# Working notes on a minibinder for a putative transmembrane protein

The target is a putative transmembrane protein from Acetobacteraceae, possibly only one domain of it. The binder is a 73-residue minibinder. Every structure here is a model and every outcome a computed prediction, with no laboratory affinity measurement behind either.

Target sequence: MKCLPLFLLVLPLFWREAQADTATMSPPASAITSPTAEEEALAVNILHHIGLVSQRENHFTETRQLHALKVPLHSEGTLRFIPPDRVEKLTLTPVQDSFIMQGDTAWLRHGQTPARAVPLHMSPALQVMAATIRGPLQGDVALLQQYYTLSATGDMGRWTLTMTPRTHDTGQIVRLVQIQGRNNSLDSLHLVLANGDVTDTAITSP

Starting binder sequence: FLDLPFILPLIDADDDVDEDEFEDKLRDYFTDVFKENSDDDDDDDIDDLIEELVEFFVNQFKDYKEYAKNQEQ

Co-folded model of the target and the binder:
Amino acid sequence: MKCLPLFLLVLPLFWREAQADTATMSPPASAITSPTAEEEALAVNILHHIGLVSQRENHFTETRQLHALKVPLHSEGTLRFIPPDRVEKLTLTPVQDSFIMQGDTAWLRHGQTPARAVPLHMSPALQVMAATIRGPLQGDVALLQQYYTLSATGDMGRWTLTMTPRTHDTGQIVRLVQIQGRNNSLDSLHLVLANGDVTDTAITSP
Amino acid sequence: FLDLPFILPLIDADDDVDEDEFEDKLRDYFTDVFKENSDDDDDDDIDDLIEELVEFFVNQFKDYKEYAKNQEQ
């Protein structure tokens, strides 16, 4: 009885040995998690149940590992969702920030500075992020499938929803989204951006 | 920081980028993104939006850099 062949994928040097996954083939990282029909069906069912909730208000705590900062940023505040498409993230510490999104507009405020209105259509990256934030809360499977491959594990009592980029343009912005929850409640968000920045948000009831 | 995914490849925490250089990189980034996606007739309105966003993110940069310094103590 042997362990699996250890053939490490040396970072590839040659296309011919690109198949140099010689003995046993590990799937490519991008294809490792191609969902089964069951995993996709669970993801769709989770999103449907999330979309039945008419309004949400939650407390959050958050840790962000950002390239611009030498230490993690720890923050907390409130999250609100007001159907059909209004999201409010109000950060209370360490600095008062607000991010409010509705329709084609986001409003950004930092500390004591004036709020700024930004049209979401001004940038493909803003459109991707708007869909990423609102799509799960809306339960909008069709919208999310424009940007992501959807899968889930667990069951409705405790689930993990995974969203991975399905287009090159989306992959230039977001690497991975994972949401954990129970029934129609969201418990946590794990967001990995294409630049390697990581956000971990814990969500609790008021 | 919501928009930082689009600018962080330009800025690293270990860079000696001061506030003025950060501001210039932000302006260049927003100019490239927003003017490539807009009509030519809207350039003045786009320039105003760019300057408002630059001010917003420069202020965030200053405050979160100060936060990071305080946490390193």
């Amino acid at each position: 009885m042997k362990c699996l062949p250890l053939f490490l994928l040396v970072l590839p040097l040659f296309w011919r040995e690109a198949q140099a996954d010689t003995a046993t083939m590990s799937p490519p990282a991008s294809a490792i998690t191609s969902p089964t029909a069951e995993e996709e069906a669970l993801a769709v069912n989770i999103l449907h149940h999330i979309g039945l909730v008419s309004q949400r208000e939650n407390h959050f705590t958050e840790t962000r590992q950002l390239h611009a900062l030498k230490v993690p940023l720890h923050s907390e505040g409130t999250l609100r969702f007001i159907p059909p498409d209004r999201v409010e993230k109000l950060t209370l510490t360490p600095v008062q920030d607000s991010f409010i999104m509705q329709g084609d507009t986001a409003w950004l405020r930092h500390g004591q500075t004036p709020a700024r209105a930004v049209p979401l259509h001004m940038s493909p990256a803003l459109q991707v992020m708007a869909a990423t934030i609102r799509g799960p809360l809306q339960g909008d499977v069709a919208l999310l499938q424009q940007y992501y491959t959807l899968s889930a594990t667990g069951d409705m009592g405790r689930w993990t929803l995974t969203m991975t980029p399905r287009t090159h343009d989306t992959g230039q912005i977001v690497r991975l989204v994972q949401i954990q929850g129970r029934n129609n409640s969201l418990d946590s968000l794990h967001l990995v951006l294409a630049n390697g920045d990581v956000t971990d948000t814990a969500i609790t009831s008021p | 920081f919501l928009d930082l995914p689009f600018i962080l490849p330009l800025i690293d925490a270990d860079d000696d980028v001061d506030e003025d250089e950060f501001e210039d990189k932000l302006r260049d980034y927003f100019t490239d993104v927003f003017k490539e996606n807009s009509d030519d007739d809207d350039d003045d309105d786009i320039d105003d939006l760019i300057e408002e966003l630059v001010e917003f993110f420069v202020n965030q940069f200053k405050d979160y850099k100060e936060y990071a310094k305080n946490q390193e103590q």

The site posed a mixed chemical problem. Target residues Phe99, Leu108, Val118, Leu126, Met129 and Ile133 offered greasy surface, while Arg64, Lys89, Asp97, His110 and Arg116 brought charge and polarity close by. A binder had to cover the first group without leaving the second badly matched. In the starting model, its N-terminal segment and three helices shared that work. Each step below changed the working design, meaning the best design so far.

## 1. Glu52Asn + Tyr64Arg

This pair of mutations was far inferior by the score, so the starting binder remained the working design. Both sites are on helix 3. Asn52 kept its predecessor's contacts with target Arg116, including a backbone hydrogen bond. Tyr64 had rested against target Leu69 and Leu73; Arg64 of the binder kept only Leu73, formed a salt bridge with target Asp97 and sat near the target's own Arg64. Repulsion between those like charges may have contributed, but the pair was never separated.

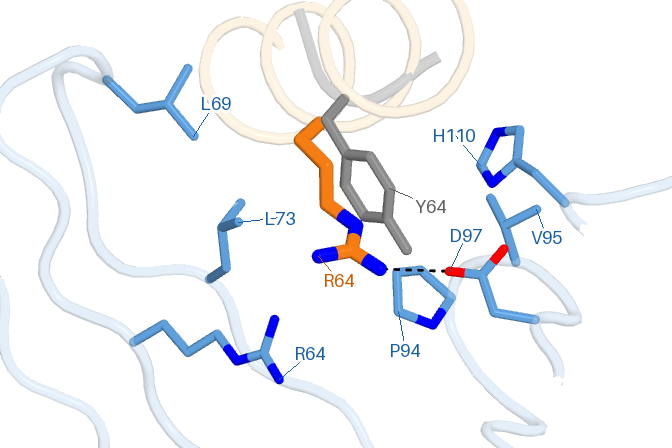
The binder's Tyr64Arg mutation near target Arg64, Leu69, Leu73 and Asp97, with the old side chain gray, the new one orange and the target's residues blue. These views use one predicted model apiece and draw its polar contacts as dashes; the text follows the consensus of the predictions, so the two can differ.

## 2. Val33Glu

Superior by the score, this mutation was carried forward into the working design. Position 33, on helix 2, touched target Ser123 both before and after. Glutamate probably suited that spot better because it is polar, like the serine, whereas valine is not. Phe34 next door also gained contact with target Leu126.

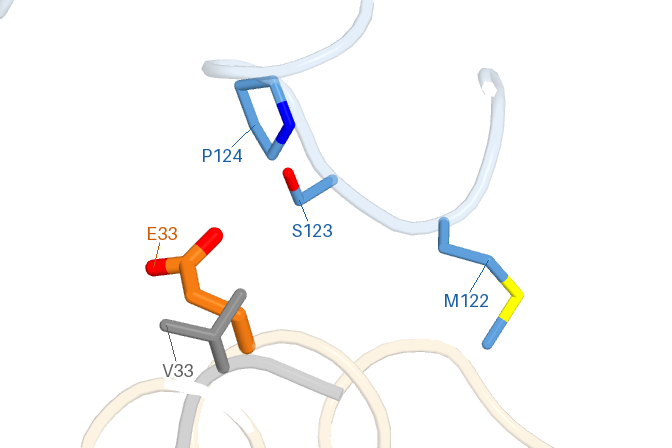
The binder's Val33Glu mutation beside target Met122, Ser123 and Pro124.

## 3. Leu53Arg

The result was far inferior by the score, and the working design kept Leu53. This helix 3 residue lay against target Val118, and the arginine still touched it. A likely reason for the drop is that a charged side chain had replaced a greasy one against a greasy partner. A new salt bridge between binder Glu52 and target Arg116 did not make up for it.

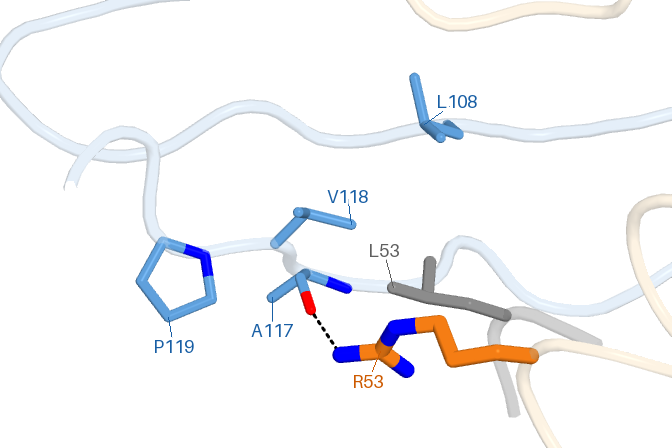
The binder's Leu53Arg mutation beside target Leu108, Ala117, Val118 and Pro119.

## 4. Glu33Gln

By the score this mutation was level with the working design, which retained Glu33. Glutamine kept the contact with target Ser123 while removing the negative charge. That suggests polarity mattered more here than charge. Two contacts elsewhere disappeared, between binder Asp15 and target His67 and between binder Lys65 and target Leu69, without a visible penalty.

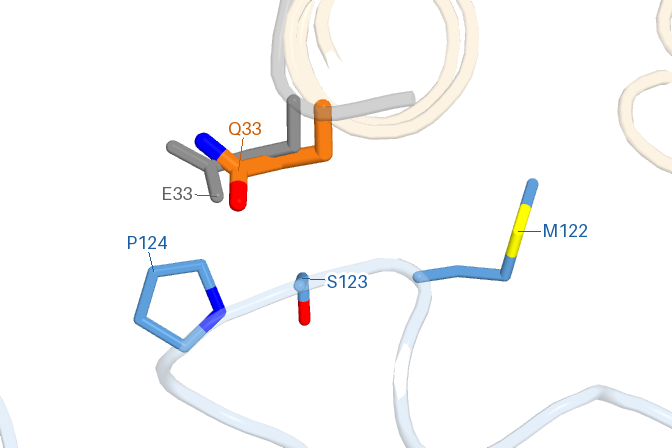
The binder's Glu33Gln mutation beside target Met122, Ser123 and Pro124.

## 5. Leu2Ile

Again the score showed no real difference, and Leu2 stayed. In the working design this N-terminal loop residue touched target Phe99, Leu108, Leu126 and Met129. Isoleucine kept all of these but Leu108. The two side chains are similar in size and equally nonpolar, which probably explains the tie.

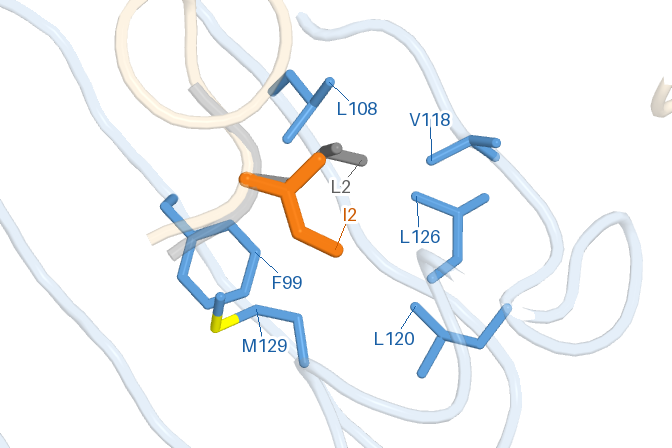
The binder's Leu2Ile mutation among target Phe99, Leu108, Leu126 and Met129.

## 6. Phe1Ser + Leu2Ile

The pair came out even by the score, leaving the working design unchanged. Phe1 had spread over target Leu79, Val87, Lys89, Phe99 and Ile133; Ser1 kept only Phe99 and added a hydrogen bond to Lys89. Ile2 behaved as it had alone. Since Leu2Ile by itself was also neutral, losing the large aromatic ring at the chain's end carried no clear cost. The new hydrogen bond may have offset the lost greasy contact.

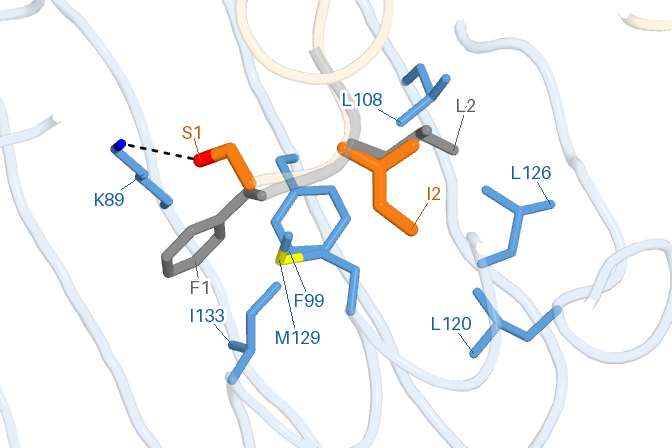
The binder's Phe1Ser and Leu2Ile mutations near target Lys89, Phe99, Leu126, Met129 and Ile133.

## 7. Ala13Tyr

This mutation neither gained nor lost by the score, and Ala13 was kept. The alanine, in a loop, made only marginal contact with target His67 and Ala68. Tyrosine lay more firmly against target Ala68, but contacts from binder Asp15 and Leu49 were lost. Those losses may have cancelled the benefit of the larger side chain.

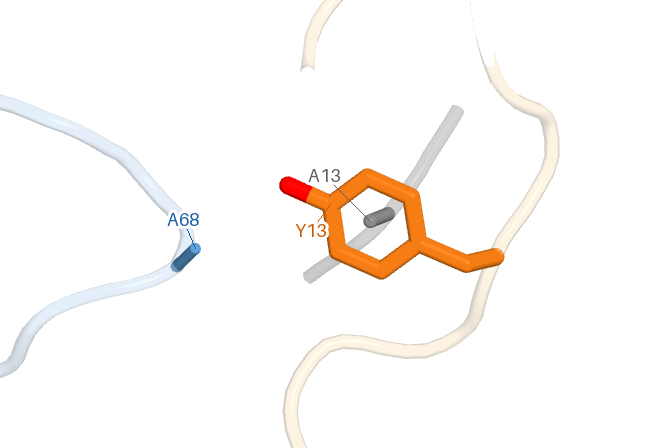
The binder's Ala13Tyr mutation beside target Ala68.

## 8. Leu2Arg + Glu55Gln

Far inferior by the score, this pair was set aside. The whole binder moved in the model. Arg2 lost the greasy contacts of Leu2 and ended near target Lys89, a like charge. On helix 3, Glu55 had formed a salt bridge with target Arg116, and Gln55 held no steady contact. Either loss could have hurt, and the pair does not show which dominated.

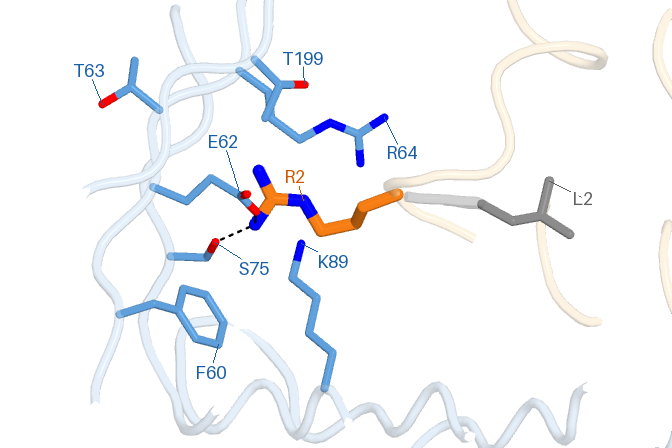
The binder's Leu2Arg mutation, with the old binder laid onto the new pose and target Arg64, Lys89 and Thr199 among the residues drawn.

## 9. Lys65Gly

This mutation was inferior by the score, and Lys65 remained. From helix 3, the lysine had made a hydrogen bond to the backbone of target Ala68 and rested against target Leu69. Glycine, with no side chain to reach across, left only a faint contact with Leu69. The binder's placement shifted too, and Tyr67 lost its hydrogen bond to the backbone of target His74. The missing reach is the likeliest cause.

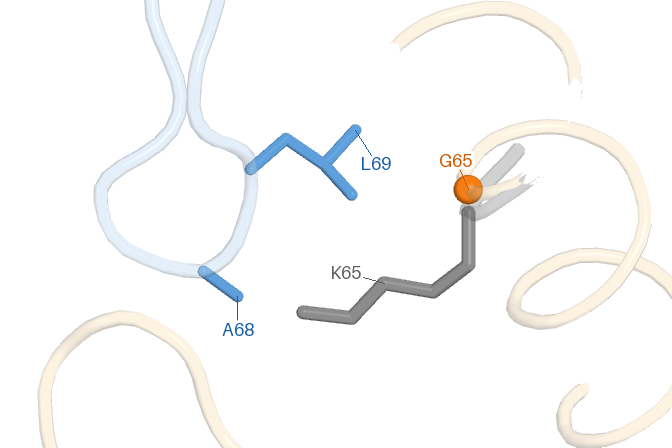
The binder's Lys65Gly mutation beside target Ala68 and Leu69.

## 10. Glu33Asp + Phe56Leu

The score could not separate this pair from the working design, which stood. Asp33 still touched target Ser123 and added a hydrogen bond to it. On helix 3, Phe56 had covered target Leu108, Arg109, His110 and Arg116, while Leu56 kept only Leu108 and Arg116. The smaller side chain gave up contact, perhaps balanced by the gain at Ser123, but the two effects were not isolated.

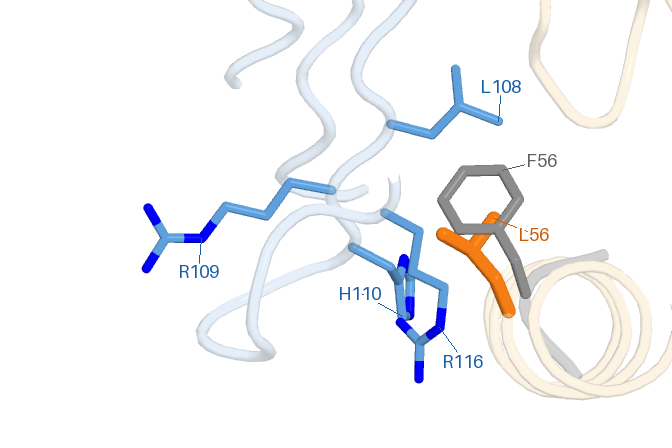
The binder's Phe56Leu mutation beside target Leu108, Arg109, His110 and Arg116.

## 11. Gln60His

Inferior by the score, this mutation was not adopted. Gln60, on helix 3, had made a hydrogen bond to target Asp97 while lying against target His110. His60 stayed on His110, now with a hydrogen bond, but gave up Asp97. The pose shifted, and binder Phe1 and Phe34 each lost a greasy contact. Losing the polar link to Asp97 may explain part of the decline.

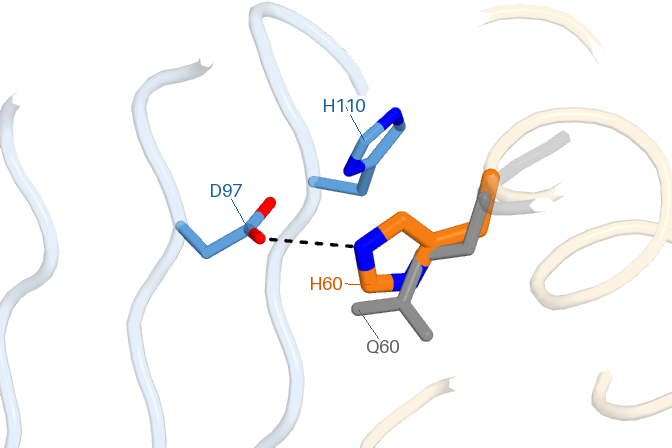
The binder's Gln60His mutation between target Asp97 and His110.

## 12. Asn59Ser

The outcome was a tie by the score, and Asn59 stayed in place. Both the asparagine and the smaller serine only grazed target His110 from helix 3. With so little contact at stake, a neutral result is unsurprising.

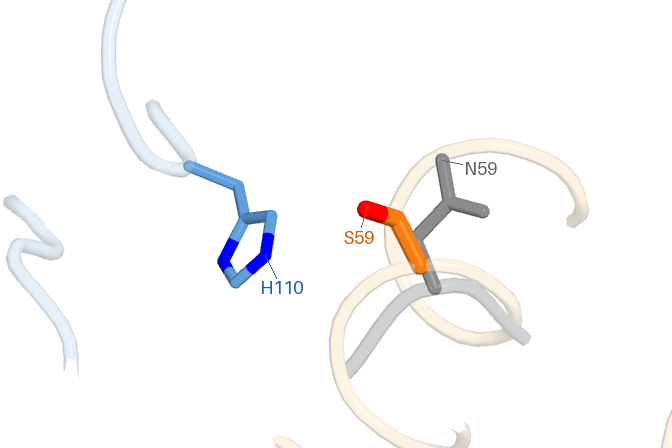
The binder's Asn59Ser mutation near target His110.

## 13. Pro5Asp + Pro9Asn

This pair was superior by the score, and both mutations entered the working design. They sit on helix 1. Pro5 had rested on target Arg64 and Leu66; Asp5 kept both contacts and added a salt bridge with Arg64 and a hydrogen bond to Thr199. Asn9 kept its predecessor's contact with target Leu193 and Asn195 and gained hydrogen bonds to the backbone of Ile173, Ala194 and Asn195. Polar groups replacing prolines plausibly helped, though the share owed to each is unknown.

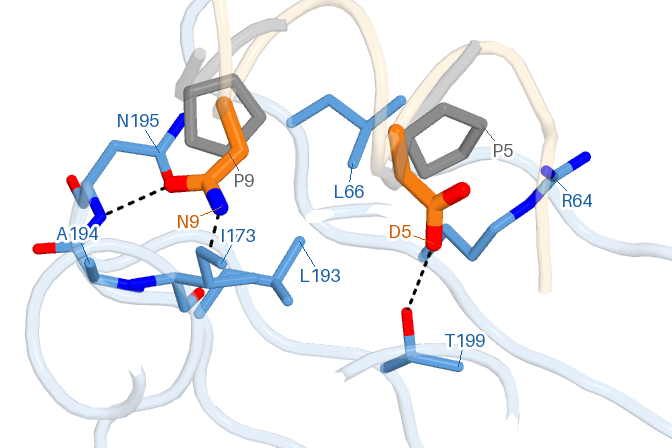
The binder's Pro5Asp and Pro9Asn mutations among target Arg64, Leu66, Ile173, Leu193, Ala194, Asn195 and Thr199.

## 14. Ala68Ser

By the score the two versions were equivalent, so the binder kept Ala68. Serine on helix 3 still touched target Leu69 and added hydrogen bonds to the backbone of target Lys70 and Val71. Elsewhere, binder Asn37 lost its hydrogen bond to the backbone of target Met122. That loss may have offset the gain.

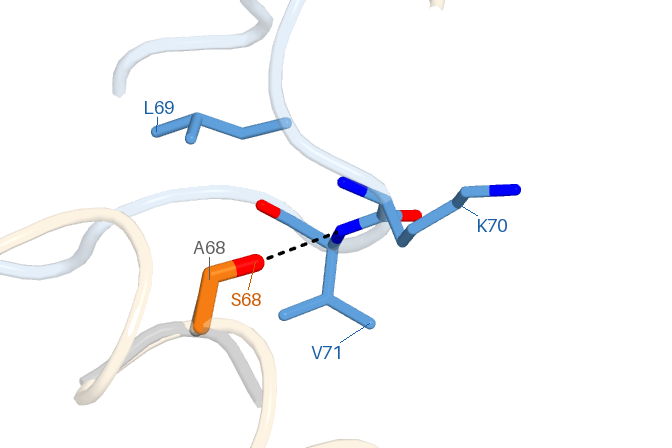
The binder's Ala68Ser mutation beside target Leu69, Lys70 and Val71.

## 15. Leu8Arg

The mutation proved inferior by the score, and Leu8 was retained. On helix 1, leucine had covered target Leu66 and Ala68. Arginine kept Ala68, lost Leu66 and formed a salt bridge with target Asp197. Putting charge where a nonpolar side chain had met nonpolar neighbors probably cost more than the salt bridge returned. Asp5 also lost its hydrogen bond to target Thr199.

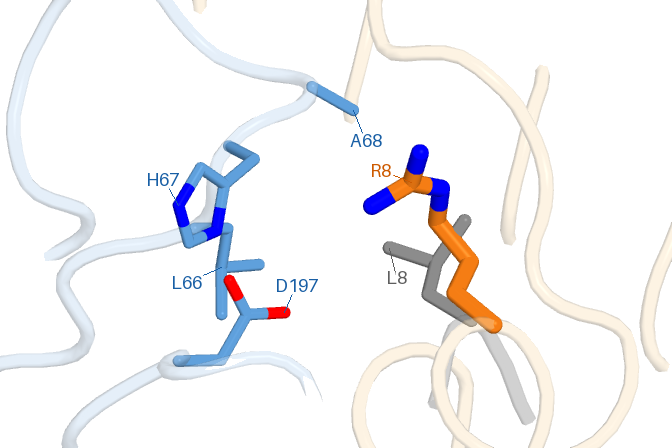
The binder's Leu8Arg mutation near target Leu66, His67, Ala68 and Asp197.

## 16. Asp15Pro

No meaningful change appeared in the score, and Asp15 was kept. This loop residue made only slight contact with target His67 and Ala68. Proline settled against His67, while binder Leu2 lost its touch on target Met129. The contacts offer no clear reason to prefer either version.

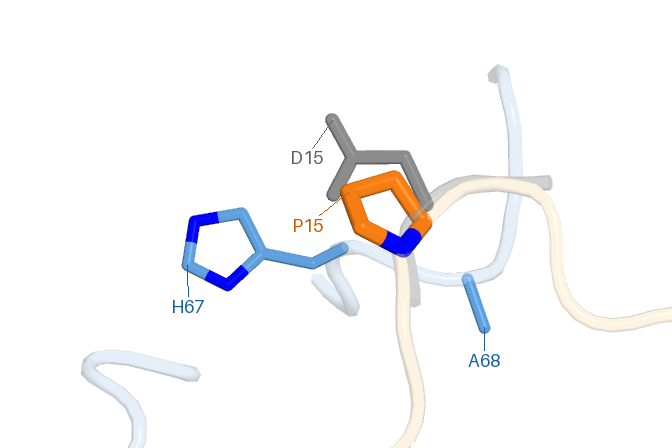
The binder's Asp15Pro mutation beside target His67 and Ala68.

## 17. Asn59Phe

This mutation matched the working design by the score, and Asn59 stayed. Phenylalanine made fuller contact with target His110 than asparagine had. Meanwhile, binder Leu2 lost target Met129 and binder Tyr64 lost target Pro94, which may have balanced the added aromatic contact.

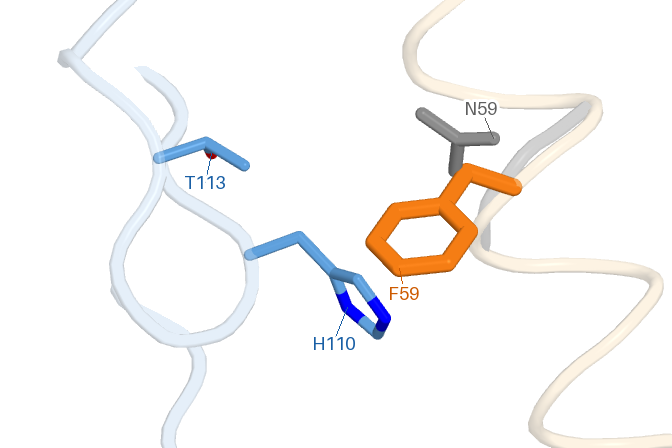
The binder's Asn59Phe mutation beside target His110 and Thr113.

## The resulting design

The best design overall was the starting binder carrying Val33Glu, Pro5Asp and Pro9Asn. It was far superior by the score to the starting design, and its modelled interface was confident.

Final binder sequence: FLDLDFILNLIDADDDVDEDEFEDKLRDYFTDEFKENSDDDDDDDIDDLIEELVEFFVNQFKDYKEYAKNQEQ

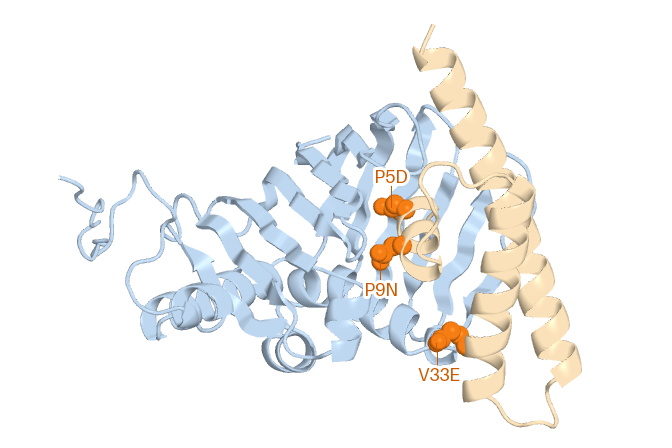
The whole final complex, with the target pale blue, the binder pale orange and the side chains that differ from the start shown as orange spheres.

## What this target wants from a binder

The predictions favor nonpolar side chains where the target is greasy. Leu53 against Val118 and Leu8 against Leu66 and Ala68 both lost ground when replaced by arginine. Position 2 accepted leucine or isoleucine; arginine there failed alongside Glu55Gln, so the blame remains shared.

Polar matching mattered at the edges. Position 33, beside Ser123, favored glutamate over valine, and glutamine did as well as glutamate. Aspartate was also tolerated, though tested with Phe56Leu. On helix 1, an acid at position 5 facing Arg64 and an asparagine at position 9 reaching the backbone near Asn195 were favored as a pair. Gln60, which linked to Asp97, and the long Lys65, near Ala68 and Leu69, were each better kept than replaced by histidine and glycine respectively.

Positions 13, 15, 59 and 68 were forgiving, and extra contact there brought no clear gain. The main things to avoid are arginine against the greasy patches and, more tentatively, positive charge close to target Arg64 or Lys89. A new salt bridge did not reliably repay the loss of a well-matched nonpolar contact.